# Redesigning a nanobody against an ACT domain-containing protein

The target is an ACT domain-containing protein, or possibly one domain of it. The binding site combines a short strand and adjoining loop, nearby helices and the C-terminal tail.

Target sequence: MAICHLPPNDYLPTTLGRARFWSVTRTDKGYSIVLPEENVPPGWQAETGWRGLKVQGPLDLDLTGVLASITTPLAEAKVSIFAISTYDTDYILVREKDLEKAKQVLMASGHTLL

The binder is a 124-residue nanobody, numbered sequentially rather than by an antibody scheme.

Starting sequence: QVQLQESGGGLVQTGGSLRLSCKASGRIFSSYNTAWSRQAPGKQREFVASIRWSDGSTYYSGSVKGRFTVSRDNAKETVYLQMNDLKPEDSAVYYCAAFRADDGGIIFYNADYWGRGTQVTVSS

Predicted starting complex, target first:
Amino acid sequence: MAICHLPPNDYLPTTLGRARFWSVTRTDKGYSIVLPEENVPPGWQAETGWRGLKVQGPLDLDLTGVLASITTPLAEAKVSIFAISTYDTDYILVREKDLEKAKQVLMASGHTLL
Amino acid sequence: QVQLQESGGGLVQTGGSLRLSCKASGRIFSSYNTAWSRQAPGKQREFVASIRWSDGSTYYSGSVKGRFTVSRDNAKETVYLQMNDLKPEDSAVYYCAAFRADDGGIIFYNADYWGRGTQVTVSS
């Protein structure tokens, strides 16, 4: 997975919709875009080497503490994350070098992985 | 109606072996992935091992990798946990759980079904 930035004046290419996963947030500072590395257009400013961990959904929007139960152990283990919430569930991105550590921390916290 | 039932727990000496069984109803066995978790008194429940129904792929926590093996017997509709080289810190109630999931690396907050648990006690 890559985390990309575009200036606020840019137009988004229509080809983003072909990715199996893509996330776009626009602010007055520009676009923050997450997508698979193979879908990153040439020339984009991108931070690559992120790995996604999907929380099994659907999560009720009224649920509390689910994201905290995942992110708190990772923070205590000093694992950097990038979190994306969707209508159905949350996605936690970690750096490739931290992937095995993140998995072990979550398993020790009572979460199940497949 | 839909149930998971663990068996095979007991008292064993350090270095010994046990095999736990998780018997599932036919719909659970053929449609769900299975995981083993354990909980010692006063501790948080922790993941032990999982097996995917579709391709039989397995995943292990670091604390048990190399000592424990999870497997499926489709004819008996049963998932096993073979536990070798047992240590006192492996003493816990072991739970079987069923999950609807298609991909590895997915974090499961909740299981769809849980068994009642079976006690494993490892003496020094």
């Amino acid at each position: 997975m890559a985390i990309c930035h575009l200036p606020p004046n840019d137009y988004l290419p229509t080809t983003l919709g072909r990715a199996r996963f893509w996330s776009v947030t626009r602010t007055d500072k520009g676009y923050s875009i997450v997508l698979p590395e193979e879908n990153v257009p040439p020339g984009w400013q991108a931070e690559t080497g992120w790995r996604g961990l999907k929380v099994q959904g659907p999560l009720d929007l009224d649920l509390t503490g689910v994201l905290a139960s995942i992110t708190t152990p990772l923070a205590e283990a000093k694992v950097s994350i990038f979190a994306i919430s969707t209508y159905d569930t949350d996605y936690i991105l970690v750096r490739e070098k931290d992937l095995e550590k993140a998995k072990q921390v979550l398993m020790a916290s009572g979460h199940t992985l497949l | 109606q839909v149930q998971l039932q663990e068996s095979g727990g007991g008292l064993v000496q350090t270095g010994g072996s046990l095999r736990l069984s998780c018997k599932a109803s036919g719909r659970i066995f053929s449609s769900y992935n299975t995981a083993w978790s354990r909980q010692a008194p006063g501790k948080q429940r922790e993941f032990v091992a999982s097996i995917r129904w579709s391709d039989g792929s397995t995943y292990y926590s670091g604390s048990v990798k190399g000592r424990f093996t999870v497997s499926r017997d489709n004819a008996k509709e049963t998932v096993y946990l073979q536990m070798n080289d047992l240590k006192p810190e492996d003493s816990a109630v072991y739970y079987c759980a069923a999950f609807r999931a298609d991909d590895g690396g997915i974090i499961f907050y909740n299981a769809d079904y849980w068994g009642r648990g079976t006690q494993v006690t490892v003496s020094s």

At the start, the binder's CDR3 pairs its backbone with target Lys54, Gln56 and Thr112. CDR2 reaches target Leu113, and framework Phe47 rests on target Met107. All structures here are models, and the effects on binding are estimates that no experiment has tested.

Each round makes one or more changes to the binder and compares the result with the reference, the best design up to that point.

## Round 1: p.Ala101Ser + p.Asp103Glu + p.Ile107Phe

This form is predicted to perform worse than the starting design, which remains the reference. It has no reliable docked structure. Of these CDR3 residues, only Ile107 had steady contacts, nestling against target Leu53, Val55, Ile70, Leu106 and His111. A phenyl ring may fit that largely hydrophobic pocket poorly, though the other changes could contribute.

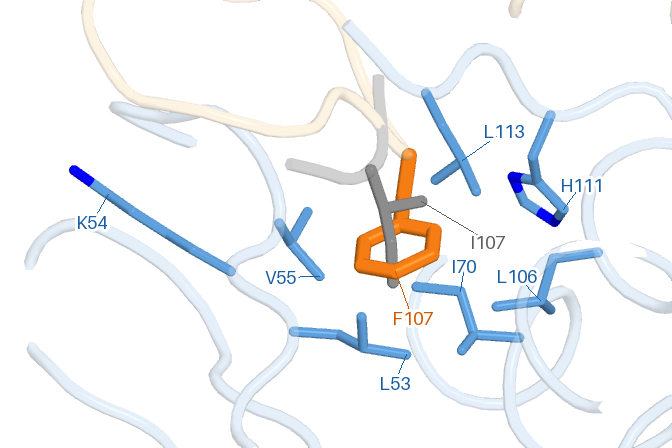
p.Ile107Phe near target Leu53, Val55, Ile70 and Leu106, with the old side chain gray, the new one orange and target residues blue. The close-ups each come from a single predicted structure, whose polar contacts are dashed; the description keeps to bonds found in a majority of the models.

## Round 2: p.Ile106Asp

The variant is predicted to enhance affinity and becomes the reference. In CDR3, Ile106 only grazed target Lys54 and the tail. Asp106 lies against target Leu53 and Lys54, makes main-chain hydrogen bonds with Lys54 and Leu114, and bonds to the Lys54 backbone through its side chain. Binder Tyr109 also gains contact with target Val55. I infer that a short hydrogen-bond acceptor helps seat the loop along the strand.

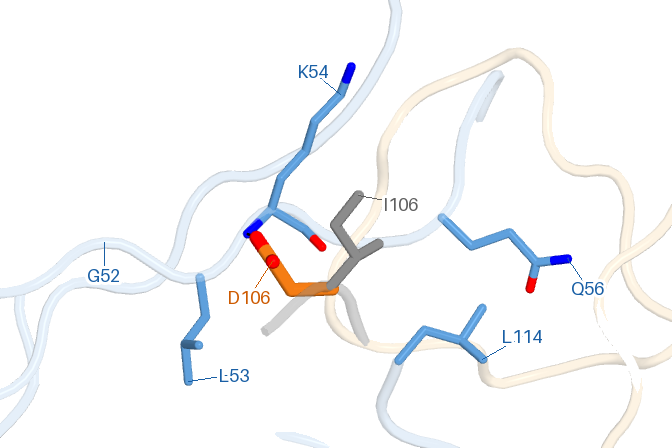
p.Ile106Asp beside target Leu53, Lys54 and Leu114.

## Round 3: p.Phe99Leu + p.Gly105Leu + p.Ile107Leu

The expected effect is much weaker binding, and the p.Ile106Asp reference stays. No dependable pose emerges. In CDR3, Phe99 covered target Thr112, Gly105 skimmed Lys54 and Leu114, and Ile107 occupied the pocket. Leucine keeps isoleucine's volume but branches differently, so shape may matter at 107; added bulk at 105 is another candidate.

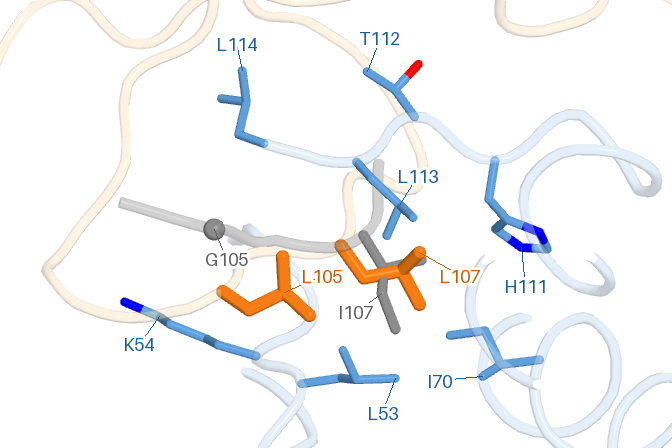
p.Ile107Leu and p.Gly105Leu near target Leu53, Lys54, Ile70 and Leu114.

## Round 4: p.Ser50Arg + p.Asp103Thr + p.Asn110Ser

With these changes, the binder is predicted to bind far less strongly, and they are discarded. Its placement becomes uncertain. In the reference, Ser50 in CDR2 hydrogen-bonds to the target Leu113 backbone, while the main chains of Asp103 and Asn110 bond to target Lys54 and Gln56. Arginine seems too long to replace serine's bond, but all three contacts are at risk.

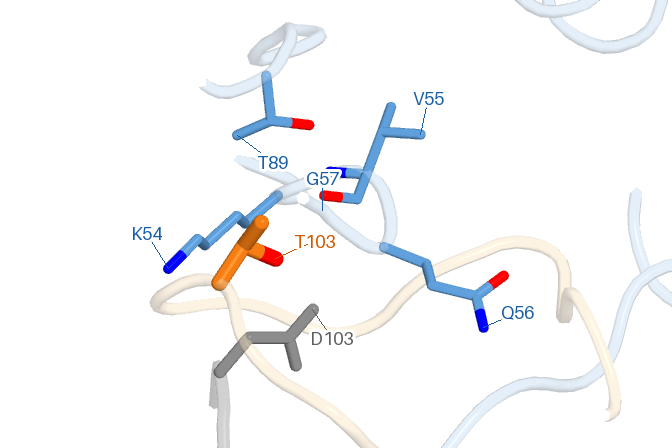
p.Asp103Thr laid onto the earlier pose, near target Lys54, Val55 and Gln56.

## Round 5: p.Ser50Tyr

The prediction here is a large loss in affinity, so the reference holds. This single change is enough to leave the complex unresolved. Tyrosine retains a hydroxyl but carries it beyond a bulky ring, probably too far out to reproduce serine's bond to the target Leu113 backbone.

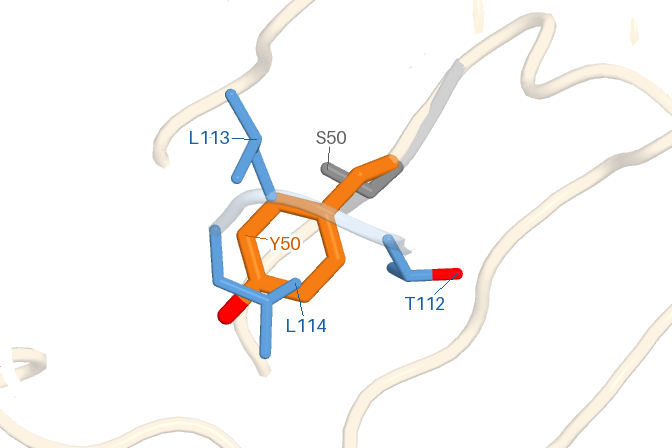
p.Ser50Tyr laid onto the earlier pose, beside target Thr112, Leu113 and Leu114.

## Round 6: p.Ser50Ala + p.Gly105Ser + p.Tyr109Arg

This form is modelled as performing far worse than the reference and is dropped. It finds no convincing orientation. Alanine removes the hydroxyl at 50, and serine enlarges the lightly engaged position 105. Arginine puts a charge where CDR3's Tyr109 spanned target Val55, Gln56, Leu59, Leu63 and Val66, a mostly nonpolar patch. The first and third changes both look costly.

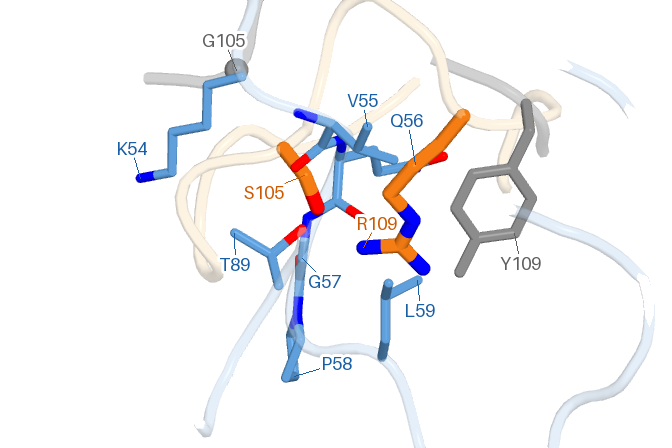
p.Tyr109Arg and p.Gly105Ser laid onto the earlier pose, near target Lys54, Val55, Gln56 and Leu59.

## Round 7: p.Asn33Ser + p.Tyr59Leu + p.Gly105Ala

The variant comes out as affinity-enhancing in the prediction, and all three changes join p.Ile106Asp in the reference. Ser33 in CDR1 keeps asparagine's contact with target Leu114. In CDR2, Tyr59 had hydrogen-bonded to target Lys103 and leaned on Lys103, Met107 and Leu113; leucine instead meets Leu113 and Leu114. Ala105 now touches target Gln56, while Asp106 loses its packing against Lys54. An aliphatic partner plausibly suits the tail's leucines, but no one change can take the credit.

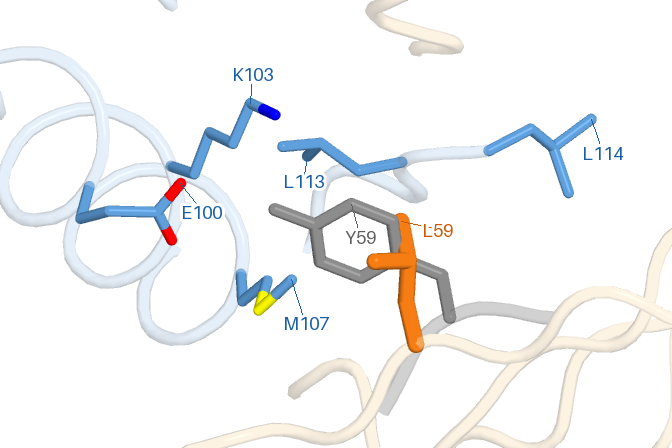
p.Tyr59Leu among target Lys103, Met107, Leu113 and Leu114.

## Round 8: p.Leu59Ile + p.Asp103Ser + p.Gly104Arg

Binding is expected to get much weaker, and the round 7 reference stands. No trustworthy pose remains. Isoleucine reshapes the binder's contact with target Leu113 and Leu114. The two CDR3 changes fall beside target Lys54, which Asp103 bonded through its backbone and Gly104 brushed. Removing an acid and adding a base next to a lysine may be unfavorable.

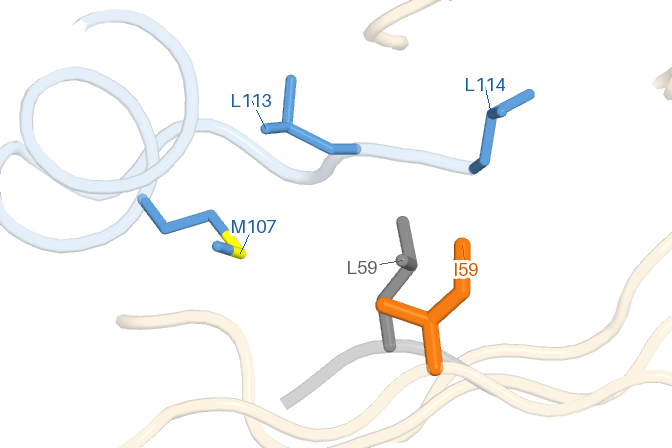
p.Leu59Ile beside target Met107, Leu113 and Leu114.

## Round 9: p.Ala101Leu + p.Asp106Tyr + p.Phe108Leu

Bearing these changes, the binder is computed to bind far less strongly, and none is kept. The model cannot place it reliably. Ala101 had only slight contact with target Leu114, but tyrosine removes the Asp106 carboxylate that bonded to the target Lys54 backbone. Leucine also replaces the CDR3 ring lying across target Gln56, Thr112 and Leu114. Either loss could unsettle the loop.

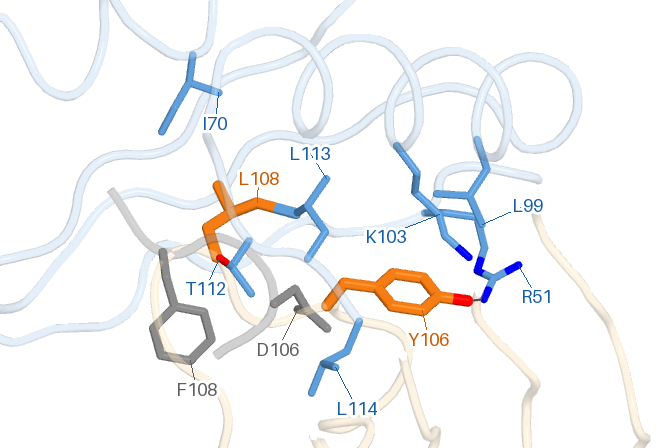
p.Asp106Tyr and p.Phe108Leu, with target Thr112, Leu113 and Leu114.

## Round 10: p.Ala35Lys

The predicted result is a steep loss in affinity, leaving the reference unchanged. Ala35, at the end of CDR1, just reaches target Thr112, and with lysine there is no credible complex. A light contact need not mean spare room: a long, charged side chain probably cannot be accommodated here.

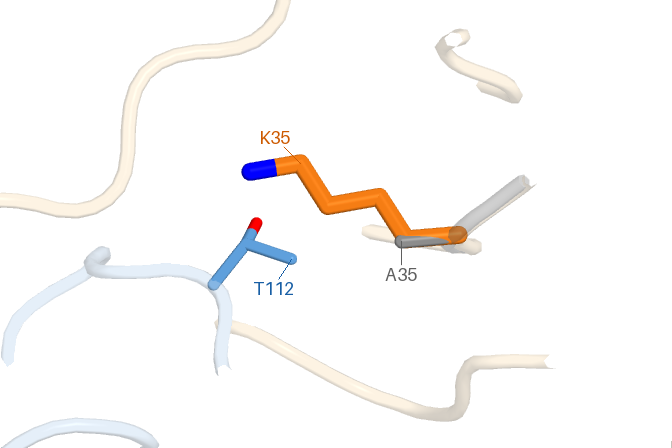
p.Ala35Lys laid onto the earlier pose, beside target Thr112.

## Round 11: p.Ser50Gly

This form is predicted to perform far worse than the reference and is set aside. A pose survives, but the hydrogen bond to target Leu113 is gone and Gly50 merely grazes Leu114. Binder Leu59 also loses its contact with Leu114. Since both tyrosine and glycine are costly on their own, I infer that this position needs a hydroxyl at serine's short reach.

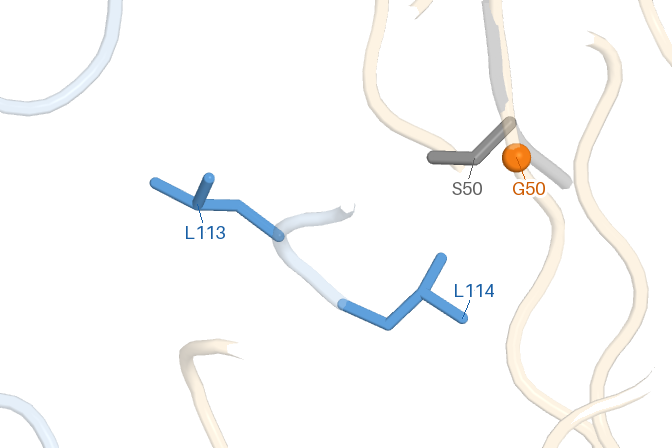
p.Ser50Gly beside target Leu113 and Leu114.

## Round 12: p.Ala35Tyr + p.Phe99Leu + p.Phe108Ala

The variant is modelled as strongly affinity-lowering and is not carried forward. Tyr35 now presses on target Thr112, while Leu99 contacts Leu114 in place of Thr112. Ala108 keeps its main-chain bond and packing with Thr112 but gives up Gln56 and Leu114. Elsewhere, binder Ser33 loses target Leu114, and framework Gln44 lets go of target Ser109. The new contacts apparently cannot offset these losses.

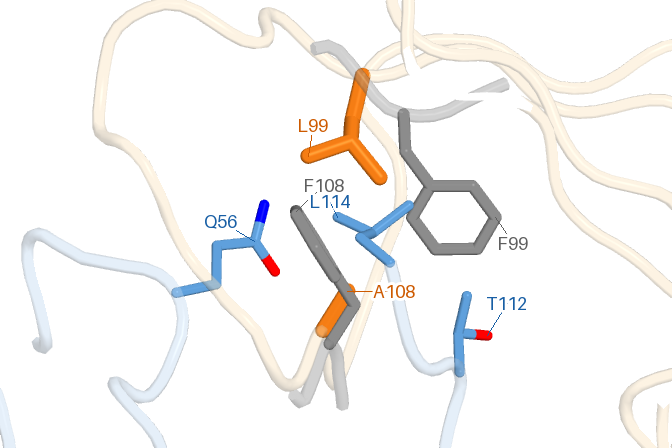
p.Phe108Ala and p.Phe99Leu near target Gln56, Thr112 and Leu114.

## Round 13: p.Ser50Phe + p.Ile107Ala + p.Phe108Leu

The likely effect, by prediction, is much weaker binding, so the reference stays. No binding mode is well defined. Phenylalanine cannot make serine's bond to target Leu113, alanine would leave the pocket largely empty, and leucine removes the ring over target Thr112. Any of these might suffice.

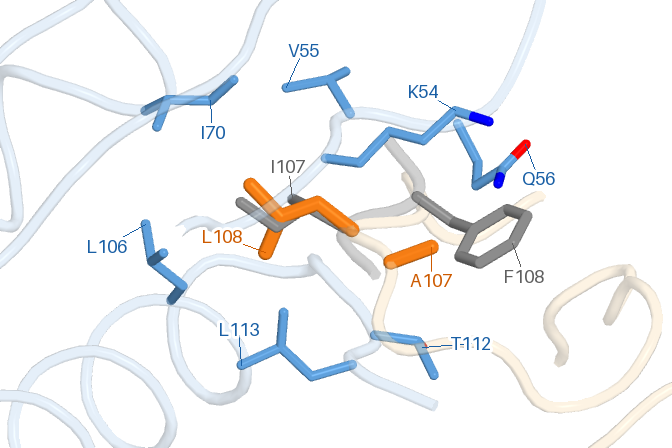
p.Phe108Leu and p.Ile107Ala near target Val55, Gln56, Ile70 and Thr112.

## Round 14: p.Ala101Trp + p.Asp106Lys + p.Asn110Leu

So changed, the binder is expected to bind far less strongly, and the set is rejected. Its position on the target is uncertain. Lys106 reverses the charge beside target Lys54 and cannot accept aspartate's hydrogen bond. Tryptophan adds bulk near target Leu114, and leucine may disturb the main-chain bond from position 110 to target Gln56. I suspect 106, without being able to isolate it.

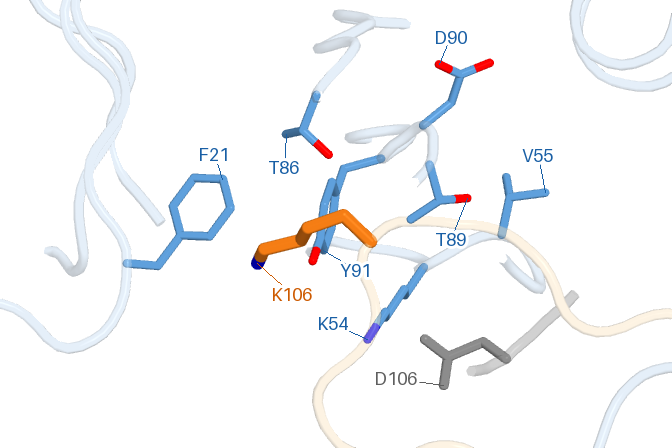
p.Asp106Lys laid onto the earlier pose, near target Lys54, Val55 and Asp90.

## Round 15: p.Ile107Asp

The calculation gives a large loss in affinity, and the reference is retained. This change alone leaves no reliable pose. A carboxylate among target Leu53, Val55, Ile70 and Leu106 would shed water with little compensation. Aspartate thus suits binder position 106 but not its neighbor, presumably because one meets backbone and the other a hydrophobic pocket.

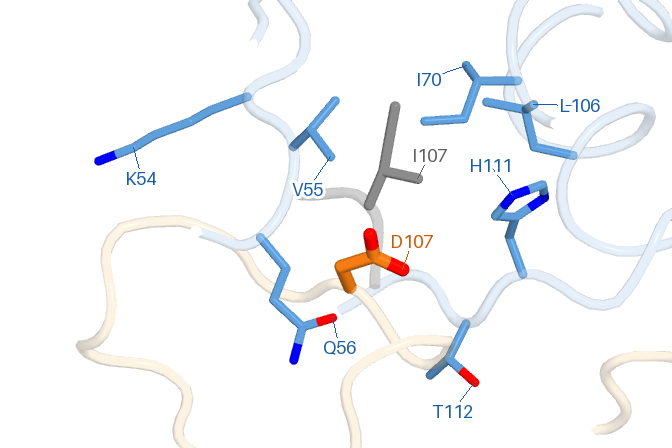
p.Ile107Asp laid onto the earlier pose, near target Val55, Ile70, Leu106 and His111.

## Round 16: p.Asp103Ser + p.Ile107Val + p.Asn110Ser

This form is computed to perform far worse than the reference and goes no further. Docking is again unresolved. Valine keeps isoleucine's branching but is one carbon shorter, so it may underfill the pocket. The serines could also loosen the main-chain bonds to target Lys54 and Gln56.

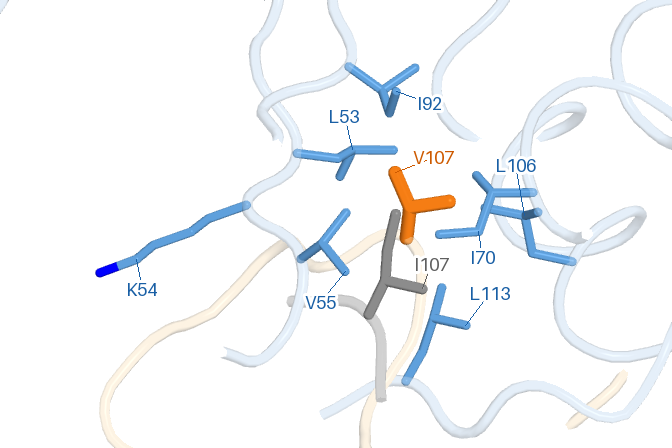
p.Ile107Val near target Leu53, Val55, Ile70 and Leu106.

## Round 17: p.Phe99Leu + p.Ile107Pro + p.Phe108Tyr

The variant is predicted to lower affinity sharply, and the round 7 design remains the reference. There is no dependable complex to inspect. Proline lacks the amide hydrogen that Ile107 offers in pairing with the backbone of target Lys54 and Gln56, making it my main suspect. The other two changes alter rings that lay against target Thr112.

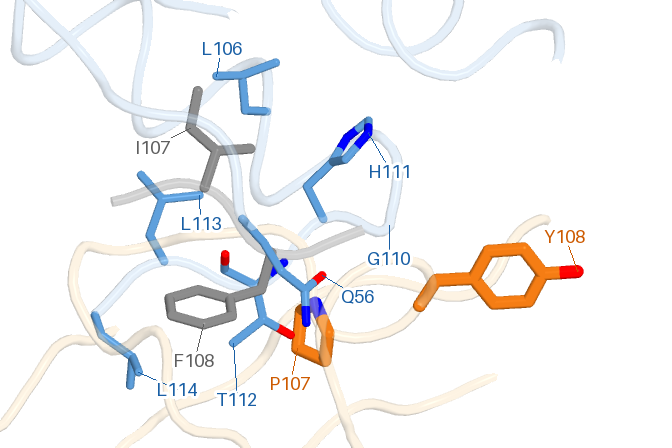
p.Ile107Pro and p.Phe108Tyr near target Gln56, Leu106, His111 and Thr112.

## Round 18: p.Thr34Met + p.Ala101His + p.Phe108Tyr

Binding is expected to get stronger, and this variant becomes the reference. Position 34 in CDR1 has no steady target contact before or after, and His101 loses alanine's faint touch on target Leu114. Tyr108 preserves phenylalanine's contacts with target Gln56, Thr112 and Leu114, including the main-chain bond to Thr112. Binder Ala105 gains packing against target Lys54. These small differences do not explain the gain, but tyrosine is evidently acceptable at 108.

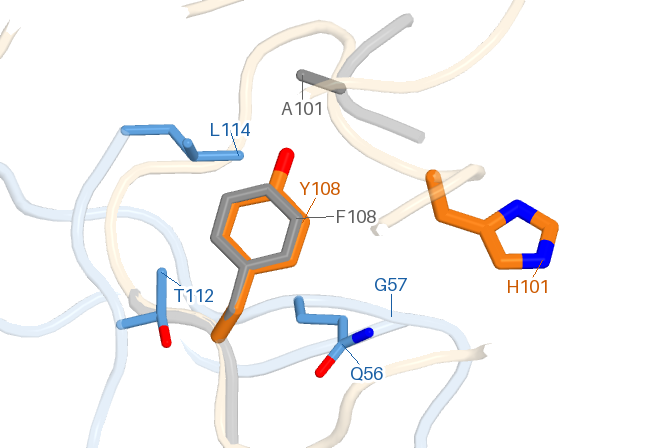
p.Phe108Tyr and p.Ala101His near target Gln56, Thr112 and Leu114.

## The resulting design

The best design overall carries p.Asn33Ser + p.Thr34Met + p.Tyr59Leu + p.Ala101His + p.Gly105Ala + p.Ile106Asp + p.Phe108Tyr. It is predicted to bind far better than the starting nanobody, with a confidently modelled interface.

Final sequence: QVQLQESGGGLVQTGGSLRLSCKASGRIFSSYSMAWSRQAPGKQREFVASIRWSDGSTLYSGSVKGRFTVSRDNAKETVYLQMNDLKPEDSAVYYCAAFRHDDGADIYYNADYWGRGTQVTVSS

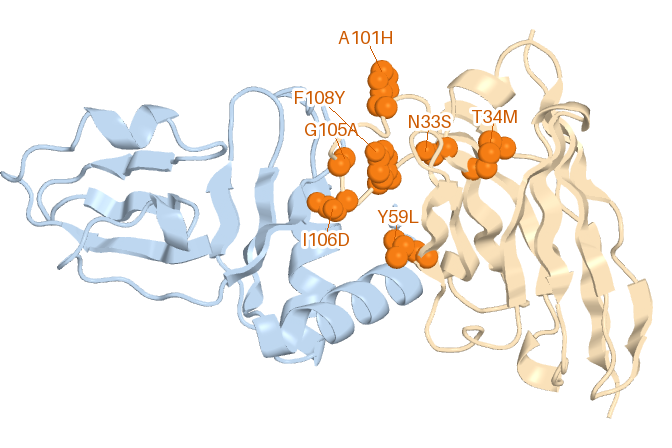
The whole final complex, with the target pale blue, the binder pale orange and side chains that differ from the start as orange spheres.

## What this target wants

The predictions favor a CDR3 that pairs with the target's backbone at Lys54, Gln56, Thr112 and Leu114. Binder position 106 does best with aspartate, a short acceptor for the Lys54 backbone. Position 107 favors isoleucine in the hydrophobic pocket; every variant replacing it fares worse, although only aspartate is tested alone. An aromatic ring appears preferred at 108, across target Thr112 and Leu114, and tyrosine at 109 covers the nonpolar patch around target Val55 and Val66.

Around the target's tail, the models favor binder Ser50 for its bond to the Leu113 backbone, a small residue at 35, and probably Phe99 and Leu59 for packing. Framework residues 44 to 47, never varied, complete the interface along target Met107 to Gly110 and Thr112.

The predictions argue most directly against charge at binder position 107, lysine at 35, and enlarging or removing the side chain at 50. Less directly, they discourage proline at 107, a bulky or basic residue at 106, and losing the rings at 108 and 109.